User: How does a nanobody cover a surface where hydrophobic side chains lie among charged ones, without burying a charge that has no partner? That is the problem at this site on an SRPBCC family protein from Actinomycetes.

The target sequence: MRVQLTGHVNVPQPATDSLQLFTPRGEERWVPGWKPRFPEPAPDDTAPGTVFETTGHGETTTWVVIDRTPDRVSYARVTPGSRAGTVTVQARDTTVEVTYDLTALSAAAEPALEEFAAGYGDFLKGWEAAIAEAGLA

The starting nanobody: ELQLVESGGGLVQAGGSLTVSCAASGHTFSYFAMGWSRQAPGKERELVAYISPRGKANYEDTVKGRFTISRDNAKNTLYLQMNSLKPEDTAMYYCARIVSPFDGGLYWGQGTQVTVSG

Here is the predicted structure of the unmutated complex.
Amino acid sequence: MRVQLTGHVNVPQPATDSLQLFTPRGEERWVPGWKPRFPEPAPDDTAPGTVFETTGHGETTTWVVIDRTPDRVSYARVTPGSRAGTVTVQARDTTVEVTYDLTALSAAAEPALEEFAAGYGDFLKGWEAAIAEAGLA
Amino acid sequence: ELQLVESGGGLVQAGGSLTVSCAASGHTFSYFAMGWSRQAPGKERELVAYISPRGKANYEDTVKGRFTISRDNAKNTLYLQMNSLKPEDTAMYYCARIVSPFDGGLYWGQGTQVTVSG
């Protein structure tokens, strides 16, 4: 099972500056419990090739920064036994466009991925609200 | 501004039932997955149940079949119906808002105490 999900988050202007909210250290500002661990020192946390790890709901995800431009940041991510794929954040006019491309690594991982796909728009609205609640909008 | 207020805790006999609830302030409740965590004395806080924005429930094995999580998005209210209660269910129960379904992002209320005597 593979899902490709694209949606938009309203962000503070200019949208290109708001890309910093969708970086390993930037997400600490609005995602409680998000705590990236860098196996090697990473002064620039979005330099291509940077590796970091996060833990959520008892699972550890390894991330690799694929690409960083003034208007885009993208990541590969692997949660062993559960899911793997890419996340791309693209600055648009007044929003950032967030694309998840995820593949289930087991049959047991498919129900959670189906639920994520079905509720994707609601999750993105929640992110917009969390950014605003943190005083960042 | 988000506030999460738990209520409905109390003392109950083993084998009994209890419903706890959580009132959420603000206007974004329906966008988030919500959950119930509990913390017994001297133990780590553990997420025992969560429910997606669209109503899909998930449970830890220790409570599966005994606990039912539900939500009323029109009333900004989260519920946990607890049946067949055991002394080991004794804990402070916390309402949790989940920002990221895969990667964490939990925000807690003040909690409500559930005590199961045996």
């Amino acid at each position: 099972m593979r899902v490709q999900l694209t949606g938009h988050v309203n962000v503070p202007q200019p949208a290109t500056d708001s890309l910093q909210l969708f970086t390993p250290r930037g997400e600490e500002r609005w995602v409680p419990g998000w705590k990236p661990r860098f196996p090697e020192p990473a002064p620039d946390d979005t330099a291509p090739g940077t590796v970091f790890e996060t833990t959520g709901h008892g699972e550890t995800t390894t991330w690799v920064v694929i690409d960083r431009t003034p208007d885009r940041v993208s990541y590969a991510r692997v949660t062993p036994g559960s899911r793997a794929g890419t996340v791309t954040v693209q600055a648009r006019d007044t929003t950032v466009e967030v694309t998840y491309d995820l593949t289930a690594l087991s049959a047991a991982a498919e129900p959670a991925l189906e639920e994520f796909a079905a509720g994707y728009g609601d999750f993105l609205k929640g992110w917009e609200a969390a950014i605003a609640e943190a005083g960042l909008a | 501004e988000l506030q999460l207020v738990e209520s409905g805790g109390g003392l109950v006999q083993a084998g009994g039932s209890l419903t706890v609830s959580c009132a959420a302030s603000g206007h974004t409740f329906s966008y988030f997955a919500m959950g119930w965590s509990r913390q017994a004395p001297g133990k780590e806080r553990e997420l025992v149940a969560y429910i997606s924005p669209r109503g899909k429930a998930n449970y830890e094995d220790t409570v599966k079949g005994r606990f039912t999580i539900s939500r009323d998005n029109a009333k900004n209210t989260l519920y946990l119906q607890m049946n067949s209660l055991k002394p080991e269910d004794t804990a402070m129960y916390y309402c949790a808002r989940i920002v990221s379904p895969f990667d964490g992002g939990l925000y807690w209320g003040q909690g409500t105490q559930v005590t199961v005597s045996g």

Reply: It has to match both shape and polarity across the target's helices, strands and loops. The structures and binding effects discussed here are all computed, and none has been tested experimentally. Each variant is made from, and compared with, the best design so far, called the baseline. Numbering runs sequentially along each chain and follows no antibody scheme.

User: What happens with S30R in CDR1 and S52T in CDR2?

Reply: The variant ranks better, and both mutations enter the baseline. Binder position 30 has no lasting target contact before or after. Binder T52, like the serine, rests against target E115 and hydrogen-bonds to it. Elsewhere, binder R54 gains a salt bridge to that glutamate and binder T28 a hydrogen bond to target E133, though some other contacts lapse. Threonine may steady the loop while keeping the hydroxyl, but neither mutation can be credited alone.

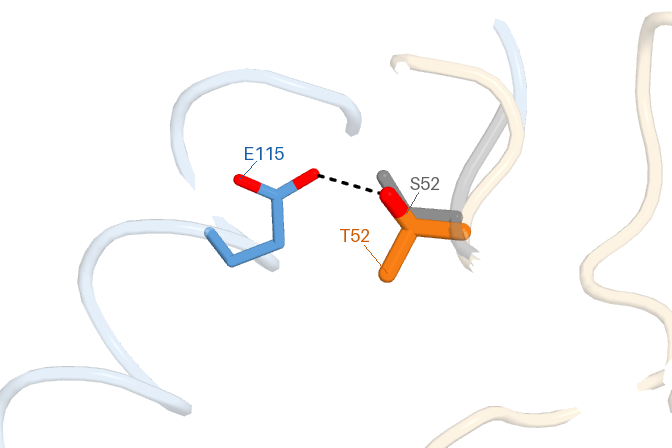
S52T beside target E115, with the old side chain in gray, the new one in orange and the target in blue. In every panel, a dashed line is a polar contact in that particular model; the text goes by what most predictions agree on, which may be fewer bonds.

User: And F102Y, in CDR3?

Reply: Predicted binding is essentially unchanged, so the baseline keeps phenylalanine. Either ring sits among target R83, L102, A112, L113 and F116. Tyrosine adds hydrogen bonds to the backbone of target A112 and L113, which may only repay the cost of taking its hydroxyl out of water.

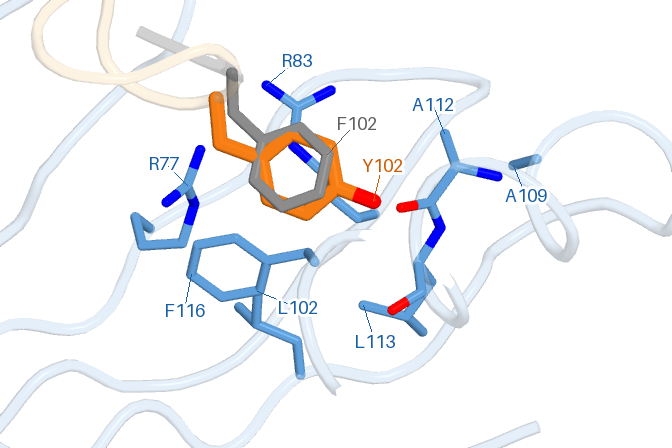
F102Y among target R83, L102, A112, L113 and F116.

User: What about G105A with Y107R, further along that loop?

Reply: This pair scores below the baseline and is dropped. Alanine packs against target V31, which glycine only grazes, and arginine keeps the tyrosine's contact with target P32. However, binder S100 loses its backbone hydrogen bond to target H57, and binder P101 leaves target F116. Either mutation could be shifting the loop.

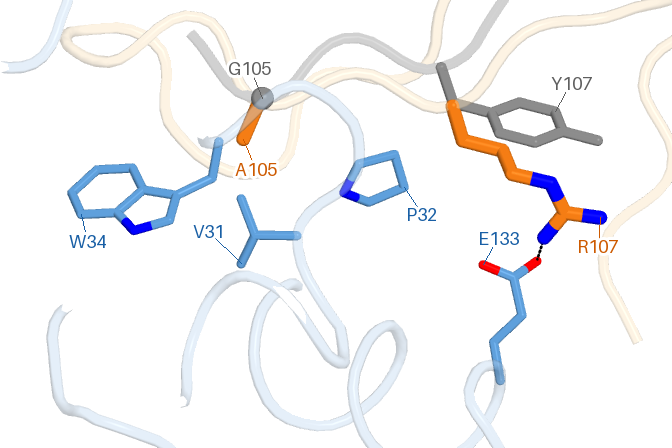
G105A and Y107R with target V31, P32, W34 and E133.

User: How does L106P fare?

Reply: It ranks worse. Binder L106, in CDR3, forms a backbone-to-backbone hydrogen bond with target P32, whereas proline hardly reaches that residue. Proline has no amide hydrogen to donate and restricts the backbone, which plausibly explains the loss.

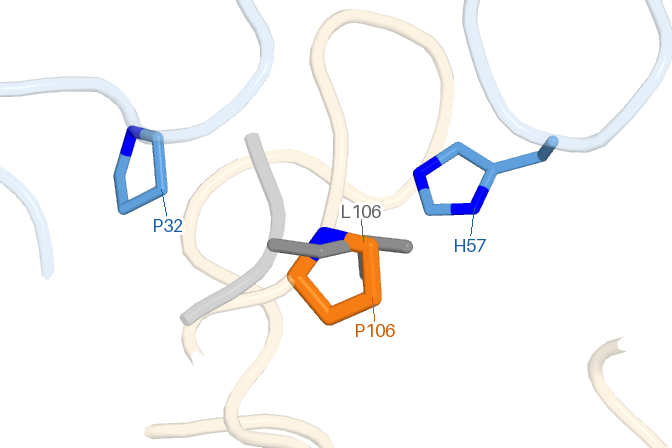
L106P with target P32 and H57.

User: What does R97S do at the base of CDR3?

Reply: Predicted binding is sharply reduced. Binder R97 forms a salt bridge with target E133, which a short, neutral serine cannot reproduce. That is the likely cause, although the variant has no reliable modeled pose to inspect.

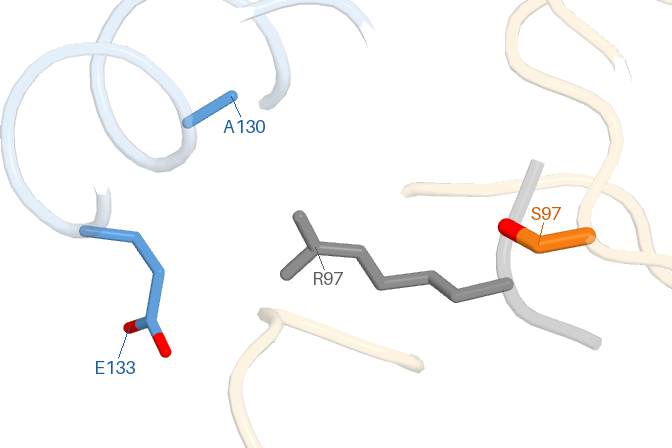
R97S with target A130 and E133.

User: And R54K, in CDR2?

Reply: It scores far below the baseline. Binder R54 pairs with target E115 and lies against target A118, while the lysine variant cannot be placed with confidence. Positive charge alone seems insufficient, perhaps because the site suits arginine's reach and broad, flat guanidinium group.

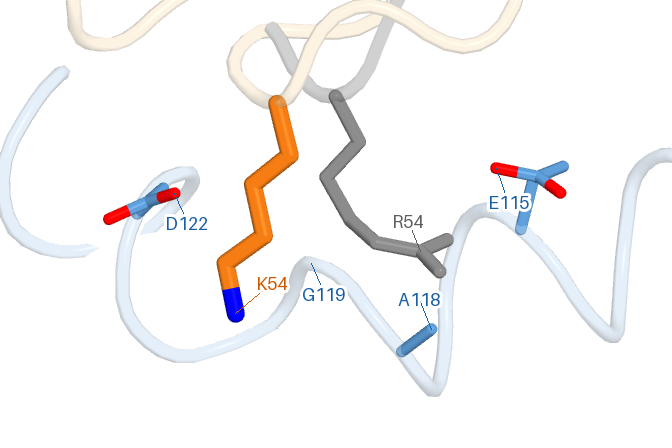
R54K with target E115, A118, G119 and D122.

User: What about R54W at the same position?

Reply: This also ranks far worse, again without a dependable pose. Tryptophan offers a flat surface but cannot replace the salt bridge to target E115. Together with lysine, it suggests that both the charge and the shape of arginine matter.

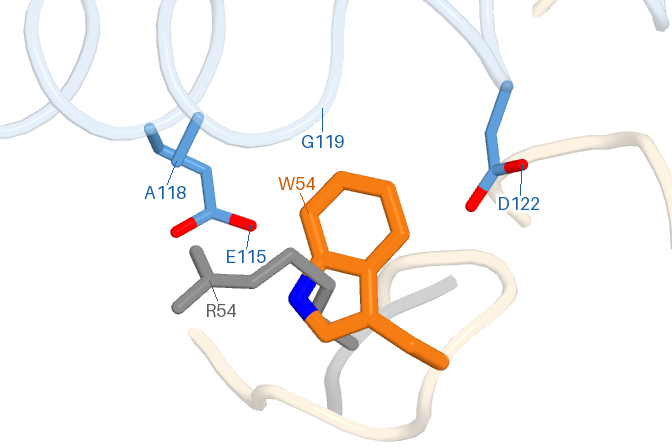
R54W with target E115, A118, G119 and D122.

User: How does F32Y in CDR1 compare?

Reply: Predicted binding is greatly reduced. The ring still lies on target G126 and A129, and it gains a hydrogen bond to the backbone of target A130. Meanwhile, binder S100 loses its bond to target H57, and binder F102 loses contact with target L102. Accommodating the hydroxyl may displace the binder enough to unsettle CDR3.

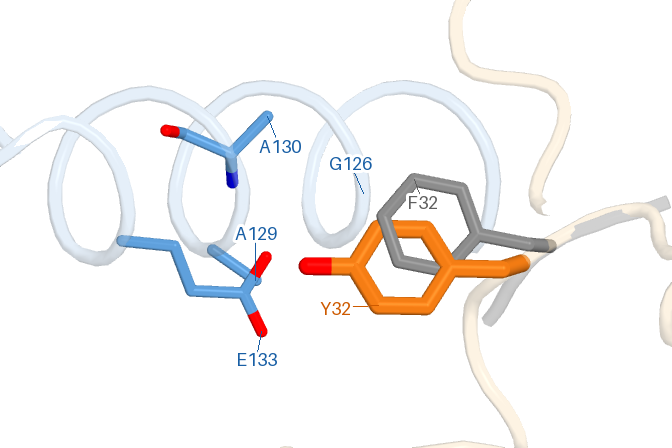
F32Y with target G126, A129, A130 and E133.

User: What happens when Y31Q in CDR1 is combined with F102W?

Reply: The variant ranks far worse, and its pose is uncertain. In the baseline, binder Y31 rests on target D122 and K125, and binder F102 fills the largely hydrophobic patch around target L113. Glutamine gives up an aromatic face and tryptophan may be too bulky, but their effects cannot be separated.

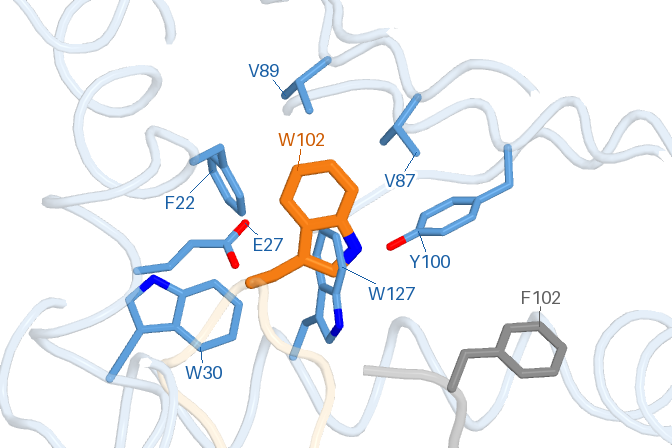
F102W, with the variant laid onto the earlier design's pose, shown with target F22, E27, W30, Y100 and W127.

User: And F32H?

Reply: It scores far below the baseline. No trustworthy pose shows what replaces the phenylalanine's packing on target G126 and A129. Histidine and tyrosine are both more polar than phenylalanine, so this stretch of helix appears to prefer a nonpolar ring.

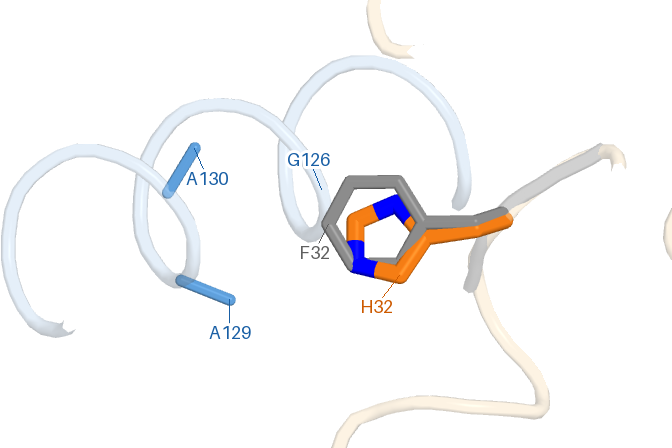
F32H with target G126, A129 and A130.

User: What does T52V do?

Reply: Predicted binding is much reduced. Valine has nearly the shape of threonine, with a methyl in place of the hydroxyl. The hydrogen bond to target E115 disappears, and binder R54 also loses its salt bridge there and its contact with target A118. The hydroxyl, which serine shares, probably helps organize CDR2 around the glutamate.

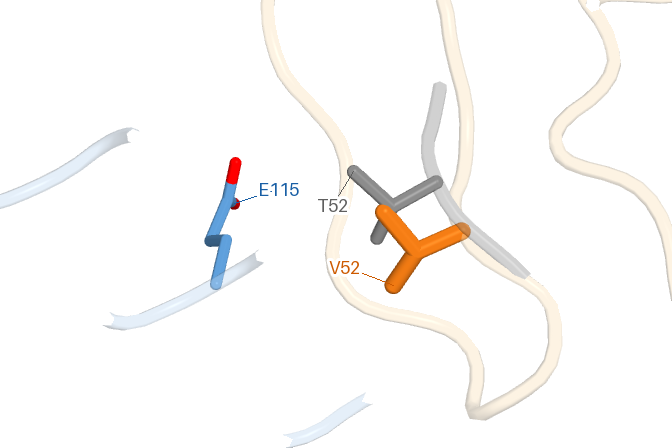
T52V beside target E115.

User: What about A33Y in CDR1?

Reply: It ranks better and becomes the baseline. Alanine makes no persistent target contact, and tyrosine only brushes target E115 and F116. Binder R54 adds packing against target E115, and binder D103 gains hydrogen bonds to target T54 and T61, while binder F102 loses its backbone bond to target R83. The ring may support neighboring loops, but its own contacts do not explain the gain.

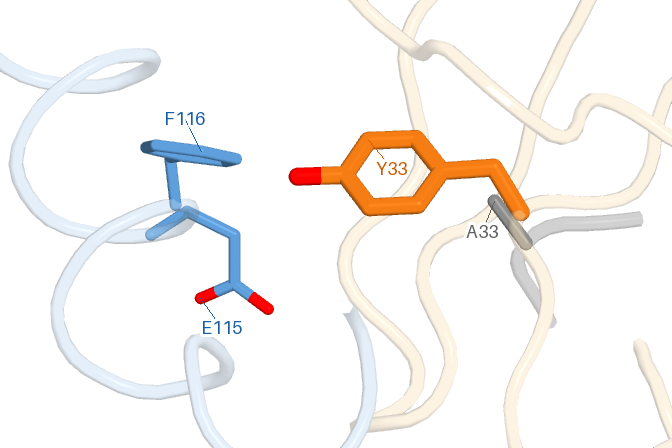
A33Y with target E115 and F116.

User: On that baseline, how do R30S and R54K fare together?

Reply: They score far below it. Binder position 30 still has no steady partner. Lysine loses the arginine's contacts with target E115 and A118 and merely skims target D122. Binder K56 picks up a salt bridge to target E115, but binder T52 loses its hydrogen bond there. The earlier result for R54K alone makes lysine the likelier cause.

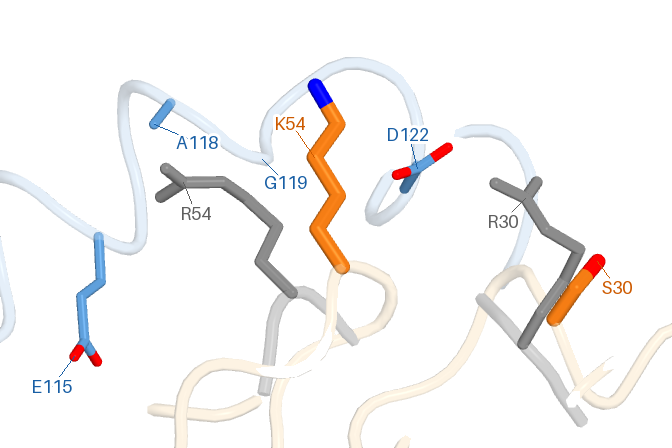
R54K and R30S with target E115, A118, G119 and D122.

User: And V99Y, in CDR3?

Reply: Predicted binding is improved, and the mutation is carried forward. Valine packs only against target V31, whereas tyrosine also reaches target P32 and A130, spanning a loop and a helix. That broader coverage seems to outweigh the contacts that binder I98 and P101 lose with target H57, and binder D103 with target T54.

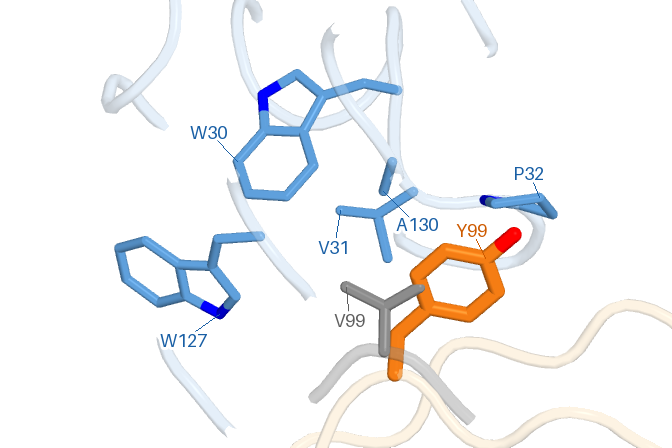
V99Y with target W30, V31, P32, W127 and A130.

User: What comes of Y99N with D103P?

Reply: This variant ranks far worse. Asparagine trades the tyrosine's packing for a hydrogen bond to the backbone of target P32. Binder D103 lies against target W34 and W63 and forms a salt bridge with target R77, while proline makes only a backbone hydrogen bond to target T54. Lost packing, lost charge pairing and a stiffer loop could all contribute.

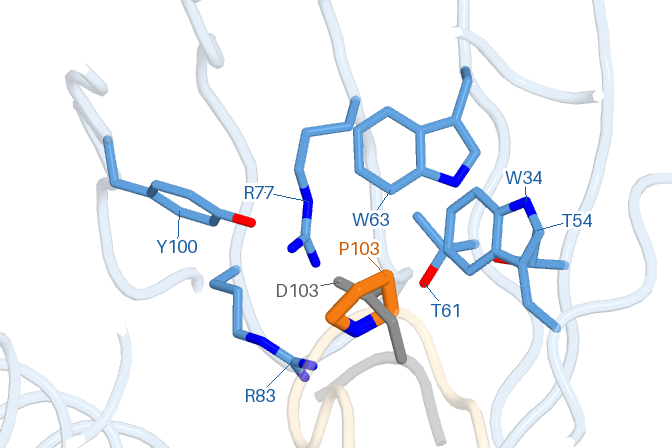
D103P with target W34, T54, W63 and R77.

User: How about Y99K with Y107F?

Reply: It scores far below the baseline. Lysine forms a salt bridge with target E27 and runs along target W30, V31 and W127, giving up target P32 and A130. Binder F107 keeps the tyrosine's contact with target P32. In CDR1, binder T28 and F32 lose their respective contacts with target E133 and A129, so the new charge pair may come at the expense of the wider fit.

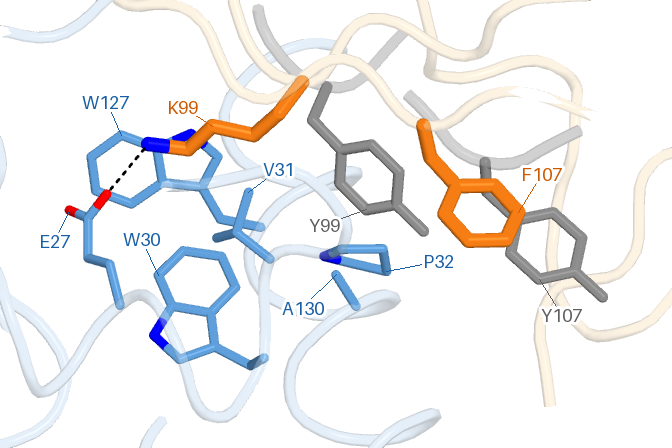
Y99K and Y107F with target E27, W30, V31, P32, W127 and A130.

User: And T28N in CDR1 with Y99R?

Reply: Predicted binding is reduced. Asparagine stays against target A129 but lacks the threonine's hydrogen bond to target E133. Arginine pairs with target E27 and contacts target V31 and W127, leaving target P32 and A130, while binder P101 comes away from target F116 and F123. Reaching for the glutamate may again disturb the fit, though neither basic residue is tried alone.

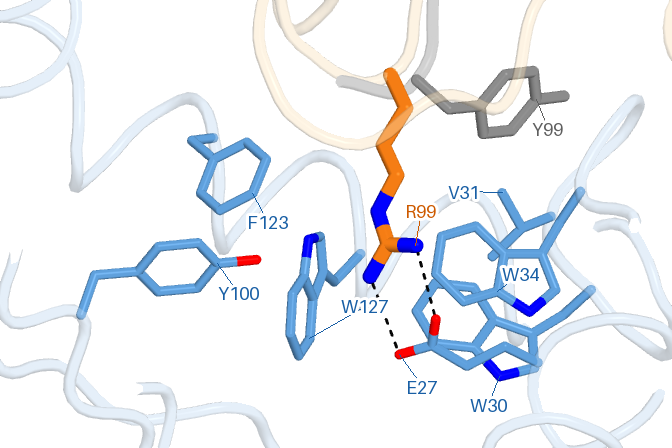
Y99R with target E27, V31, F123 and W127.

User: Which design comes out best overall?

Reply: The one carrying S30R, A33Y, S52T and V99Y. It ranks far better than the start, and its interface is predicted with confidence.

Its sequence: ELQLVESGGGLVQAGGSLTVSCAASGHTFRYFYMGWSRQAPGKERELVAYITPRGKANYEDTVKGRFTISRDNAKNTLYLQMNSLKPEDTAMYYCARIYSPFDGGLYWGQGTQVTVSG

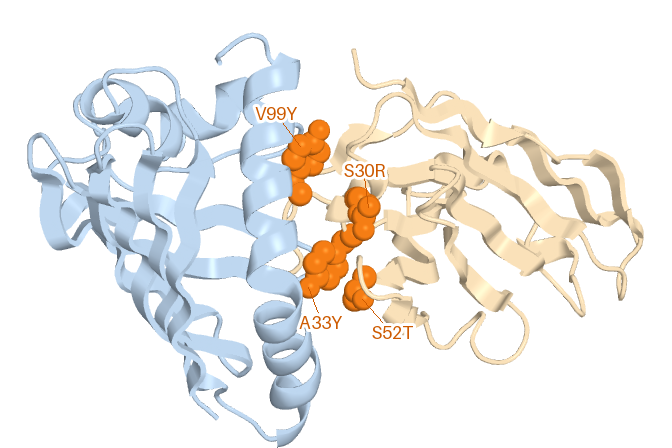
The whole final complex, with the target in pale blue, the binder in pale orange and the side chains that differ from the start as orange spheres.

User: So what does this target want from a binder?

Reply: The predictions favor specific partners for its charges. Target E115 is best served by a small hydroxyl side chain at binder position 52 and arginine at 54. Target E133 pairs with binder R97 and accepts a hydrogen bond from binder T28, while target R77 meets binder D103.

Between those charges, they favor rings: binder F32 on target G126 and A129, binder Y99 across target V31, P32 and A130, and phenylalanine or tyrosine at binder position 102 against the patch around target L113. Tyrosine at binder position 33 also helps, perhaps indirectly.

They disfavor polar rings at binder position 32, valine at 52, lysine or tryptophan at 54, serine at 97 and proline at 106. On the weaker evidence of paired mutations, they also disfavor asparagine or a basic residue at 99. An added hydrogen bond or salt bridge is no reason in itself to expect tighter binding here, especially when existing packing is lost along with it.